Mutating a minibinder against a phage tail assembly chaperone-like protein

The starting design was a 63-residue minibinder that set one strand and one helix against a phage tail assembly chaperone-like domain-containing protein from Desulfovibrionaceae. All structures and effects on binding described here were computed, not measured.

Target sequence: MFRYHDGHFKTTPPAVVTFRGYTRRFGDLNRTEWDEAGYNEAFPITRKPYTTYQTRWVKGEDLIYREEILATTTDEEAQSADKAVLTRKKRDRLLAQSDWTQLVDSCLDTEAMVLWQSYRQALRDIPQQEGFPSFIEWPEQPETE

Starting binder: QSFYFTVTATPGANPDEEPIITATDYVKYDDDDEEDEEAKLELLLKAEEAYADALNEALKALQ

Modelled complex:
Amino acid sequence: MFRYHDGHFKTTPPAVVTFRGYTRRFGDLNRTEWDEAGYNEAFPITRKPYTTYQTRWVKGEDLIYREEILATTTDEEAQSADKAVLTRKKRDRLLAQSDWTQLVDSCLDTEAMVLWQSYRQALRDIPQQEGFPSFIEWPEQPETE
Amino acid sequence: QSFYFTVTATPGANPDEEPIITATDYVKYDDDDEEDEEAKLELLLKAEEAYADALNEALKALQ
């Protein structure tokens, strides 16, 4: 994105700019000429969800504005709650994908049926794991043949 | 799906310092878009625009 001469930010540069008293196409200027006209490239930091960042915009010697991270704080409760929901969604998807193994006509032998039942029970028990939702031990799917 | 930002600006310790920006990114549930790199890129561009808008409002309120 770009930092404009009045200090506001936009994702797009202007189409034209006044440079040394003349109207010029912005794309025809270079970075040094942009800076003289009061326009700079700006790169925000990449942010993690549920994380509060304190930053300051700093003009580099390369004439580019970047955010300097001063502090970070994560909402652990909200993050944990979100991870629990996503984990349950994945579990439900894996259960649905293995529902065919529970059909009367699945053509599985007795040993395979027991392995798939054990796998599905391990999936159902994921919310009871000691590390849930921060650390998840995903059960290994039985062989598909 | 839209990104949601809370952004505030506070004056620097010195008059010559840039303001301190305090920002939080909230992601709403919609992980179906993570499958598609083109949809992911579009979301990143929308997130950048949303941040720019919130940042500008915070800076204006500081004035």

The binder's second strand paired with a target strand, with backbone hydrogen bonds from Ile21, Ala23 and Asp25 to target Thr55, Tyr53 and Tyr50. On the binder's helix, Tyr51 lay among target Met1, Pro44, Arg47 and Glu67, while Ala52, Leu55, Asn56 and Leu59 gathered around target Phe9. The loop after the paired strand reached over to a target helix near Leu86.

The first mutant, D25S+D32E+E49Q+N56T, was predicted to leave binding about the same, so the starting design remained the current lead. Ser25 kept the backbone bond to target Tyr50, Gln49 still rested on target Thr11, and position 32 had no stable partner either way. Thr56 held the hydrogen bond to the backbone of target Phe9, although some packing on that residue was lost.

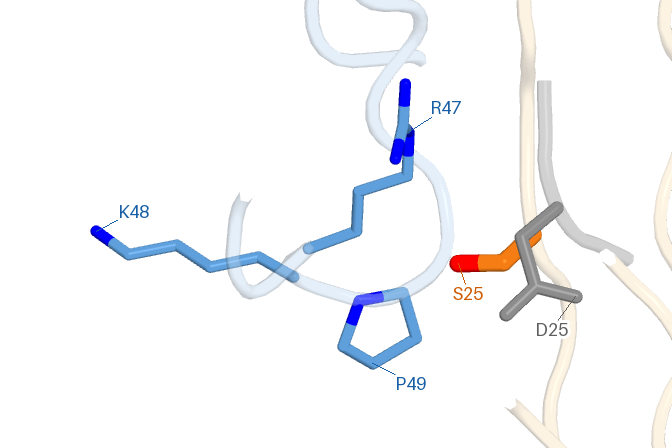
D25S, with the old side chain in gray, the new one in orange, and target Arg47, Lys48 and Pro49 in blue. Dashes in these pictures mark polar contacts in a single prediction; the text goes by what most predictions agree on, which may be fewer bonds.

I21Y+T24N+E49T+N56V was expected to be a much weaker binder. Three of the replaced residues had hydrogen-bonded to the target, at Thr55, Thr52 and Phe9, and the fourth had leaned on its Thr11. The mutant could not be placed reliably, so the damage could not be traced to one mutation.

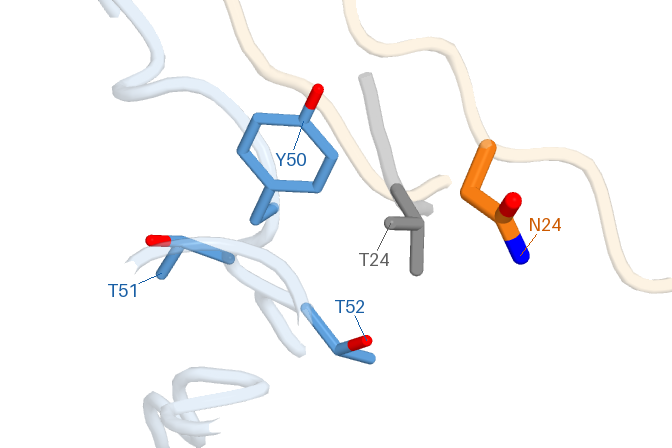
T24N overlaid on the earlier pose, beside target Tyr50, Thr51 and Thr52.

For E17N+E18M+Y26I+Y29H, the predicted effect was strongly negative. Binder Glu17 and Glu18 had engaged target Arg56, the former through a salt bridge, while Tyr29 had covered target Val85 and Leu86 and Tyr26 had only grazed target Tyr50. No dependable complex emerged. Disturbing both ends of the paired strand at once may have been too much.

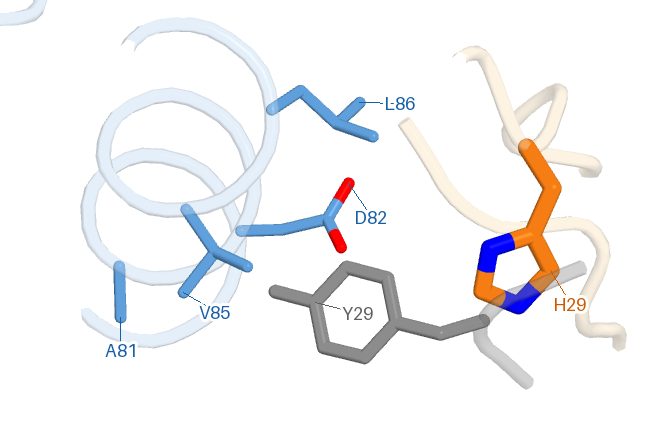
Y29H overlaid on the earlier pose, near target Asp82, Val85 and Leu86.

K40R made no appreciable difference to predicted binding. Neither lysine nor arginine at this binder helix position held on to the target, and the charge was conserved. A few contacts of binder Val27 and Tyr29 dropped away without evident cost.

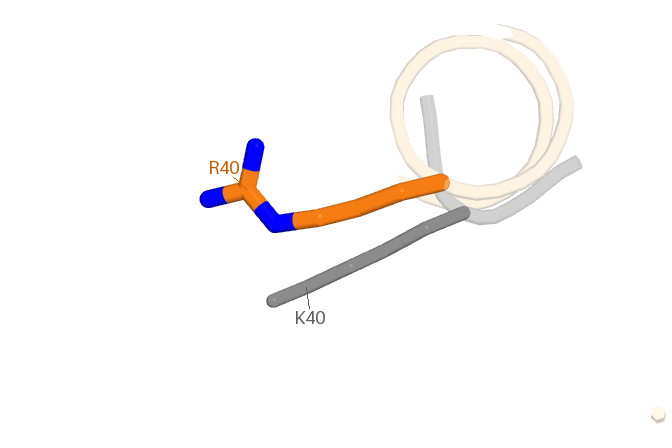
K40R, with no target residue near enough to be drawn.

N56Y was expected to bind about as well as the current lead. The tyrosine stayed against target His8 but gave up both the packing and the hydrogen bond that asparagine had made with target Phe9, which suggested that this bond was dispensable.

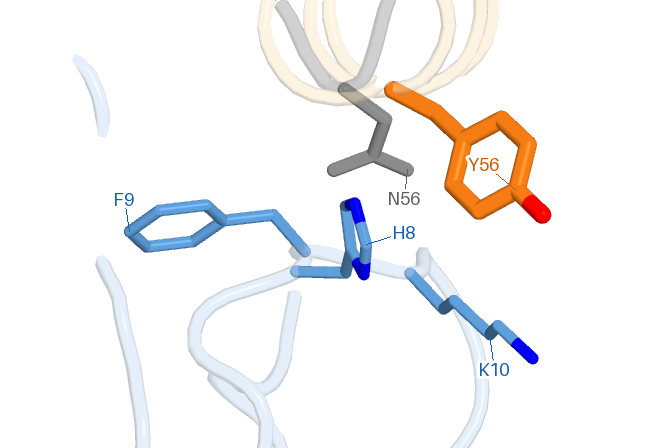
N56Y beside target His8, Phe9 and Lys10.

L55H was predicted to diminish binding. Leucine had nestled against two target aromatics, Phe9 and Trp57. Histidine still touched Phe9 but exchanged the packing on Trp57 for a hydrogen bond, and binder Tyr51 lost its packing on target Glu67. This patch probably prefers a nonpolar partner, since burying a polar ring carries a desolvation cost that a hydrogen bond may not repay.

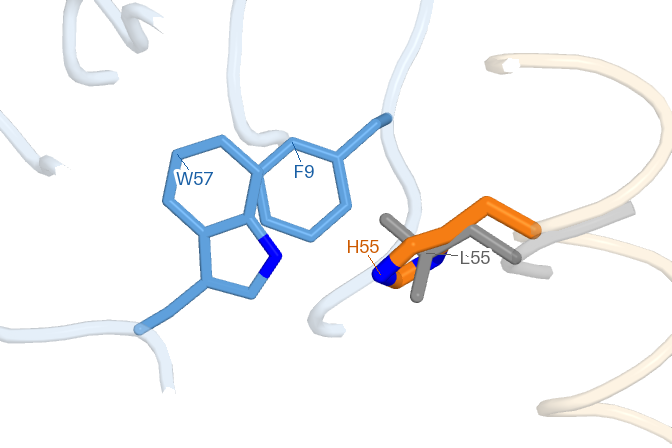
L55H beside target Phe9 and Trp57.

I21Y+D25P+E48D+N56D had a large negative predicted effect. Binder Ile21 and Asp25 had taken part in the strand pairing, and Glu48 and Asn56 had helped seat the helix. The mutant's placement was too uncertain to read contacts from. Proline lacks an amide hydrogen and fits poorly in strands, making it a reasonable suspect, but it was not tested alone.

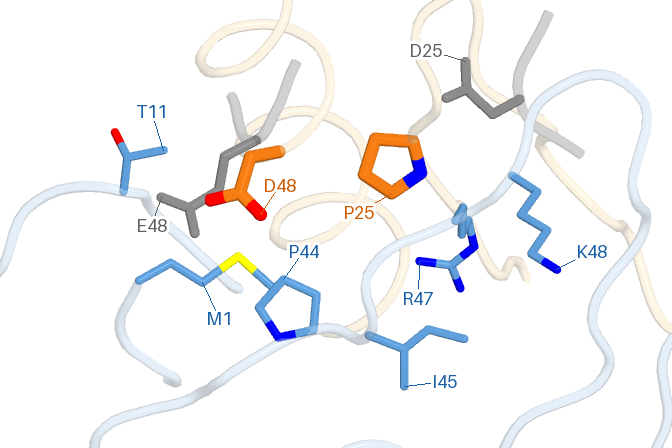
E48D and D25P overlaid on the earlier pose, with target Met1, Thr11, Pro44 and Arg47.

D25Q was predicted to boost binding, and this mutant became the current lead. The backbone bond to target Tyr50 was unchanged, and the gains appeared elsewhere: binder Phe5 met target Arg47, Thr24 met target Tyr50, and Asp33 formed a salt bridge with target Lys90. Glutamine suits a strand better than aspartate does, so it may have helped the whole segment settle.

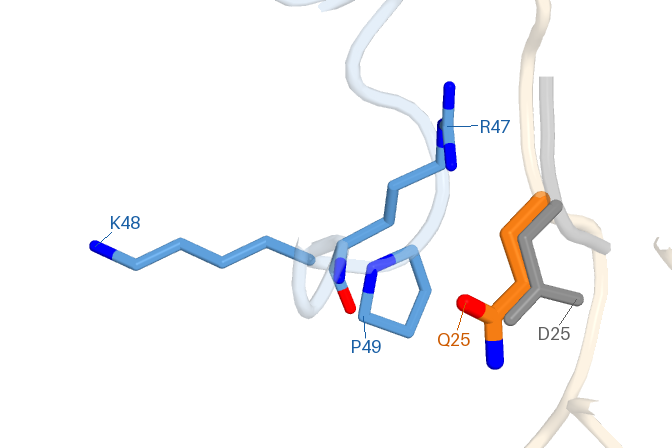
D25Q near target Arg47, Lys48 and Pro49.

On that new background, the predicted effect of N56S was neutral. Serine preserved the contact with target His8 and the hydrogen bond to the Phe9 backbone, but no longer packed against Phe9. Position 56 had now accepted both a smaller and a larger side chain, and asparagine was retained.

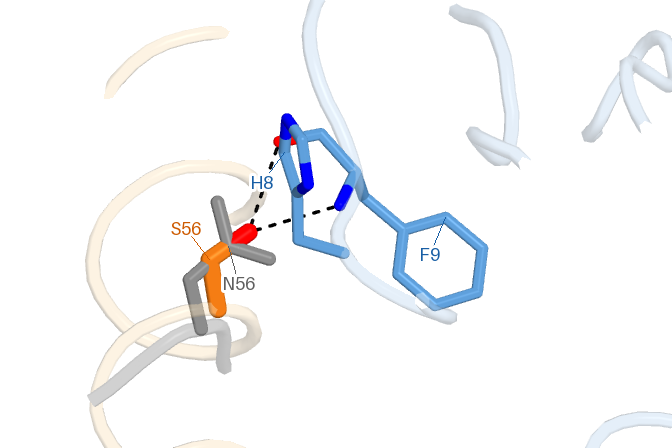
N56S beside target His8 and Phe9.

A23V+T24S+Y29R+N56T was expected to be a weaker binder. Val23 added packing on target Arg47 and Tyr53, and Arg29 gained a salt bridge to target Asp82. Against that, Ser24 and Thr56 lost packing on target Tyr50 and Phe9, binder Asp33 lost its salt bridge, and binder Tyr51 lost its hydrogen bond to Arg47. The new contacts may have displaced more useful ones.

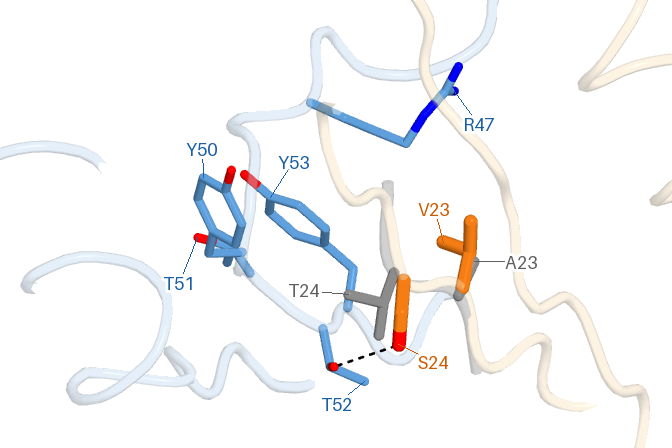
A23V and T24S with target Arg47, Tyr50, Thr52 and Tyr53.

V27Q left predicted binding essentially unchanged and was not adopted at this step. Glutamine lay against target Pro49 as valine had, and an added backbone hydrogen bond to target Tyr50 brought no clear benefit.

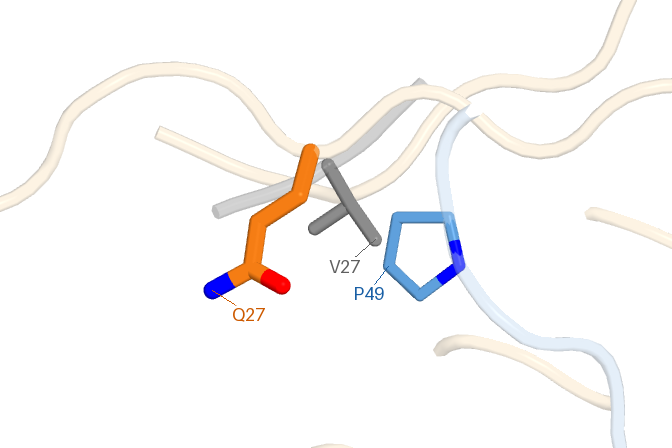
V27Q beside target Pro49.

L44A was also predicted to be neutral. Neither side chain made a lasting contact with the target, so trimming this part of the binder's helix left the interface as it was.

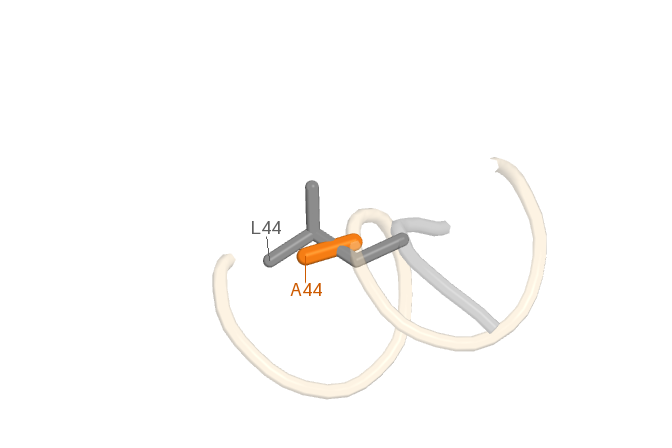
L44A, with no target residue close enough to show.

Q1G+Q25L+V27Q+A47I was expected to be a stronger binder, and all four mutations were carried forward in the current lead. Leu25 kept the backbone bond to target Tyr50 and added side-chain packing against target Arg47 and Pro49, while binder Thr24 gained packing on target Thr52. Gln27 stayed on Pro49, and positions 1 and 47 of the binder remained outside the interface. Leucine is a plausible match for a proline ring and the aliphatic stem of an arginine, but its contribution was not isolated.

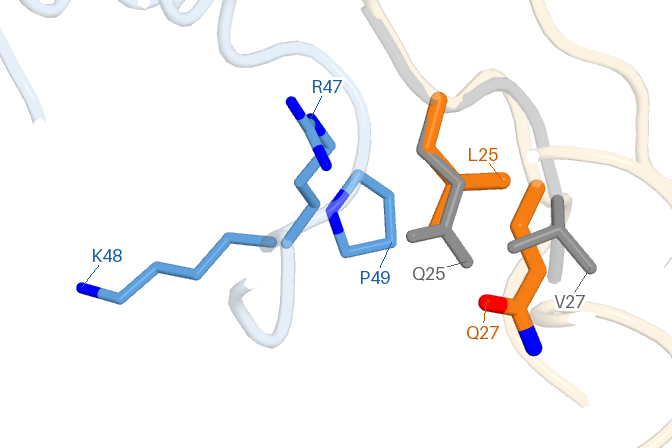
Q25L and V27Q with target Arg47, Lys48 and Pro49.

With L25I, predicted binding held steady, and leucine stayed. Isoleucine maintained the backbone bond and the contact with target Arg47 while losing that with Pro49, so either aliphatic shape seemed acceptable.

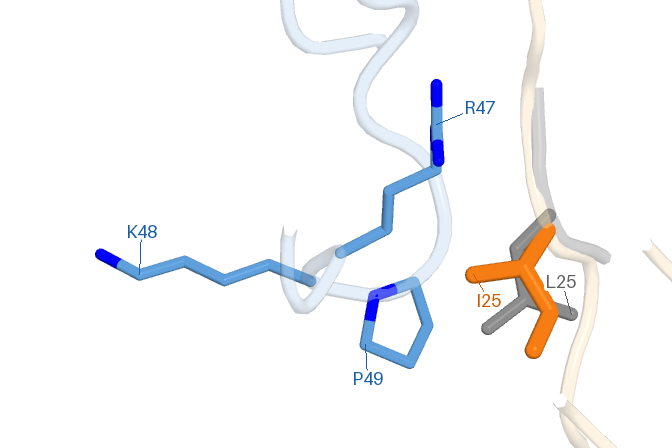
L25I near target Arg47, Lys48 and Pro49.

A23K was predicted to diminish binding sharply. Alanine had paired with target Tyr53 in the middle of the strand, whereas lysine found no stable partner and the binder shifted. Binder Thr24 came off target Tyr50, and Leu25 came off target Arg47 and Pro49. A long, positive side chain probably could not be accommodated so near Arg47.

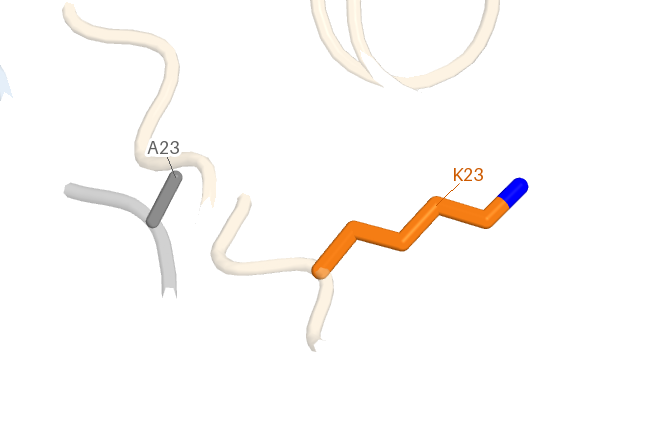
A23K, with the old binder overlaid on the new pose and no target residue close enough to be drawn.

The predicted effect of A23R+Y26I+K28E+D33E was strongly negative as well. Arg23 kept the backbone pairing and formed a salt bridge with target Glu67, but it pressed its positive charge close to target Arg47, and binder Thr24 and Leu25 lost the same packing as with lysine. Ile26, Glu28 and Glu33 held no lasting contacts, which removed packing on target Tyr50 and the bridge to target Lys90. The result fitted crowding at position 23, though the other mutations could have contributed.

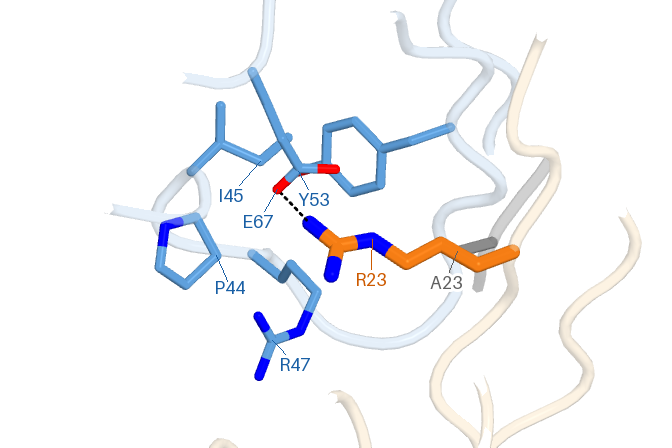
A23R among target Pro44, Arg47, Tyr53 and Glu67.

I20L+T22A+L25Q+Y51E was expected to be a far weaker binder. Tyr51 had hydrogen-bonded to both Arg47 and Glu67 of the target. Glutamate made a salt bridge with the first but put like charge beside the second, and lost most of the ring's packing. Leu20 and Ala22 only brushed the target, and Gln25 kept just its backbone bond, so the interface had thinned in several places together.

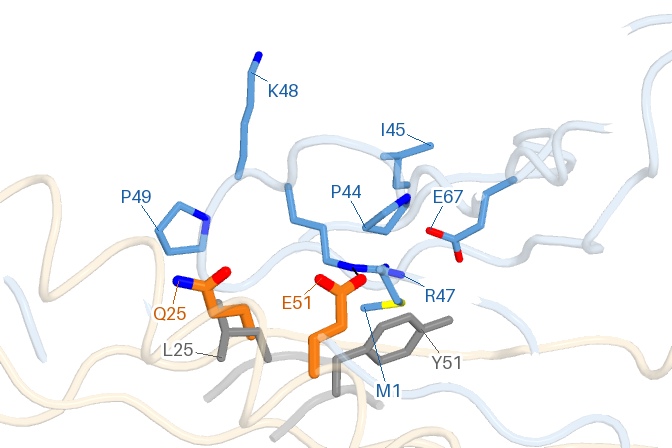
Y51E and L25Q with target Met1, Pro44, Arg47, Pro49 and Glu67.

L25E+Y29V+E48Y+N56S was predicted to diminish binding greatly. In the current lead, Leu25 had rested on target Arg47 and Pro49, Tyr29 on target Lys83 and Leu86, and Glu48 on target Met1. The mutant gave no trustworthy arrangement to explain the loss. Because N56S had been tolerated alone, suspicion fell on the other three.

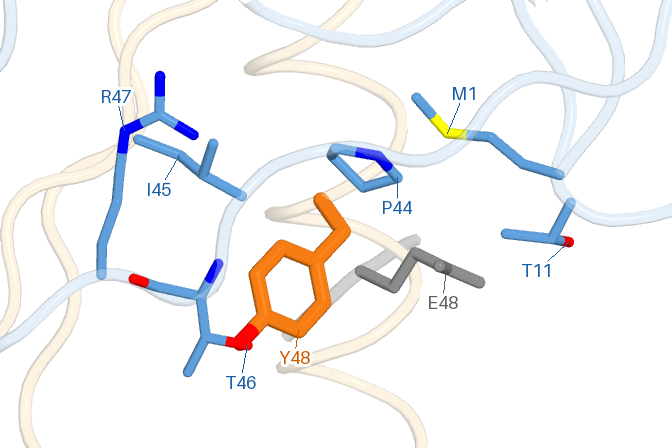
E48Y overlaid on the earlier pose, near target Met1, Thr11, Pro44 and Arg47.

The best design overall differed from the start by Q1G+D25L+V27Q+A47I. It was expected to be a much stronger binder than the starting design, and its interface was predicted with confidence.

Final binder: GSFYFTVTATPGANPDEEPIITATLYQKYDDDDEEDEEAKLELLLKIEEAYADALNEALKALQ

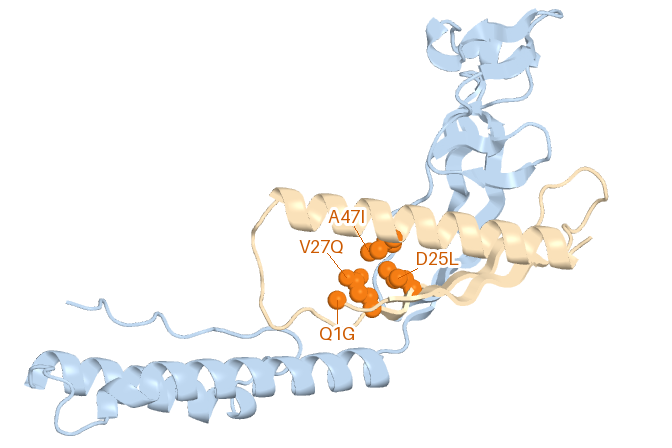
The final complex, with the target in pale blue, the binder in pale orange, and the side chains that differ from the start as orange spheres.

Taken together, the predictions favored a binder strand paired through positions 21, 23 and 25 with target Thr55, Tyr53 and Tyr50. Alanine did best at 23, and the best designs had leucine or isoleucine at 25, lying against target Arg47. On the helix, they kept Tyr51 between target Arg47 and Glu67, and a nonpolar Leu55 against target Phe9 and Trp57, flanked by Ala52 and Leu59. At the edges, acidic Glu17 and Asp33 met target Arg56 and Lys90, and Tyr29 rested on the target helix, though none of these was tested singly. Binder positions 27, 40, 44 and 56 tolerated the single mutations tried.

The predictions argued against a long, positive side chain at 23 and a polar ring at 55. Less directly, because the evidence came from combined mutations, they also disfavored proline or glutamate at 25 and an acid in place of Tyr51. A new salt bridge or hydrogen bond was a poor predicted trade when it came at the cost of close packing around target Arg47 or Trp57.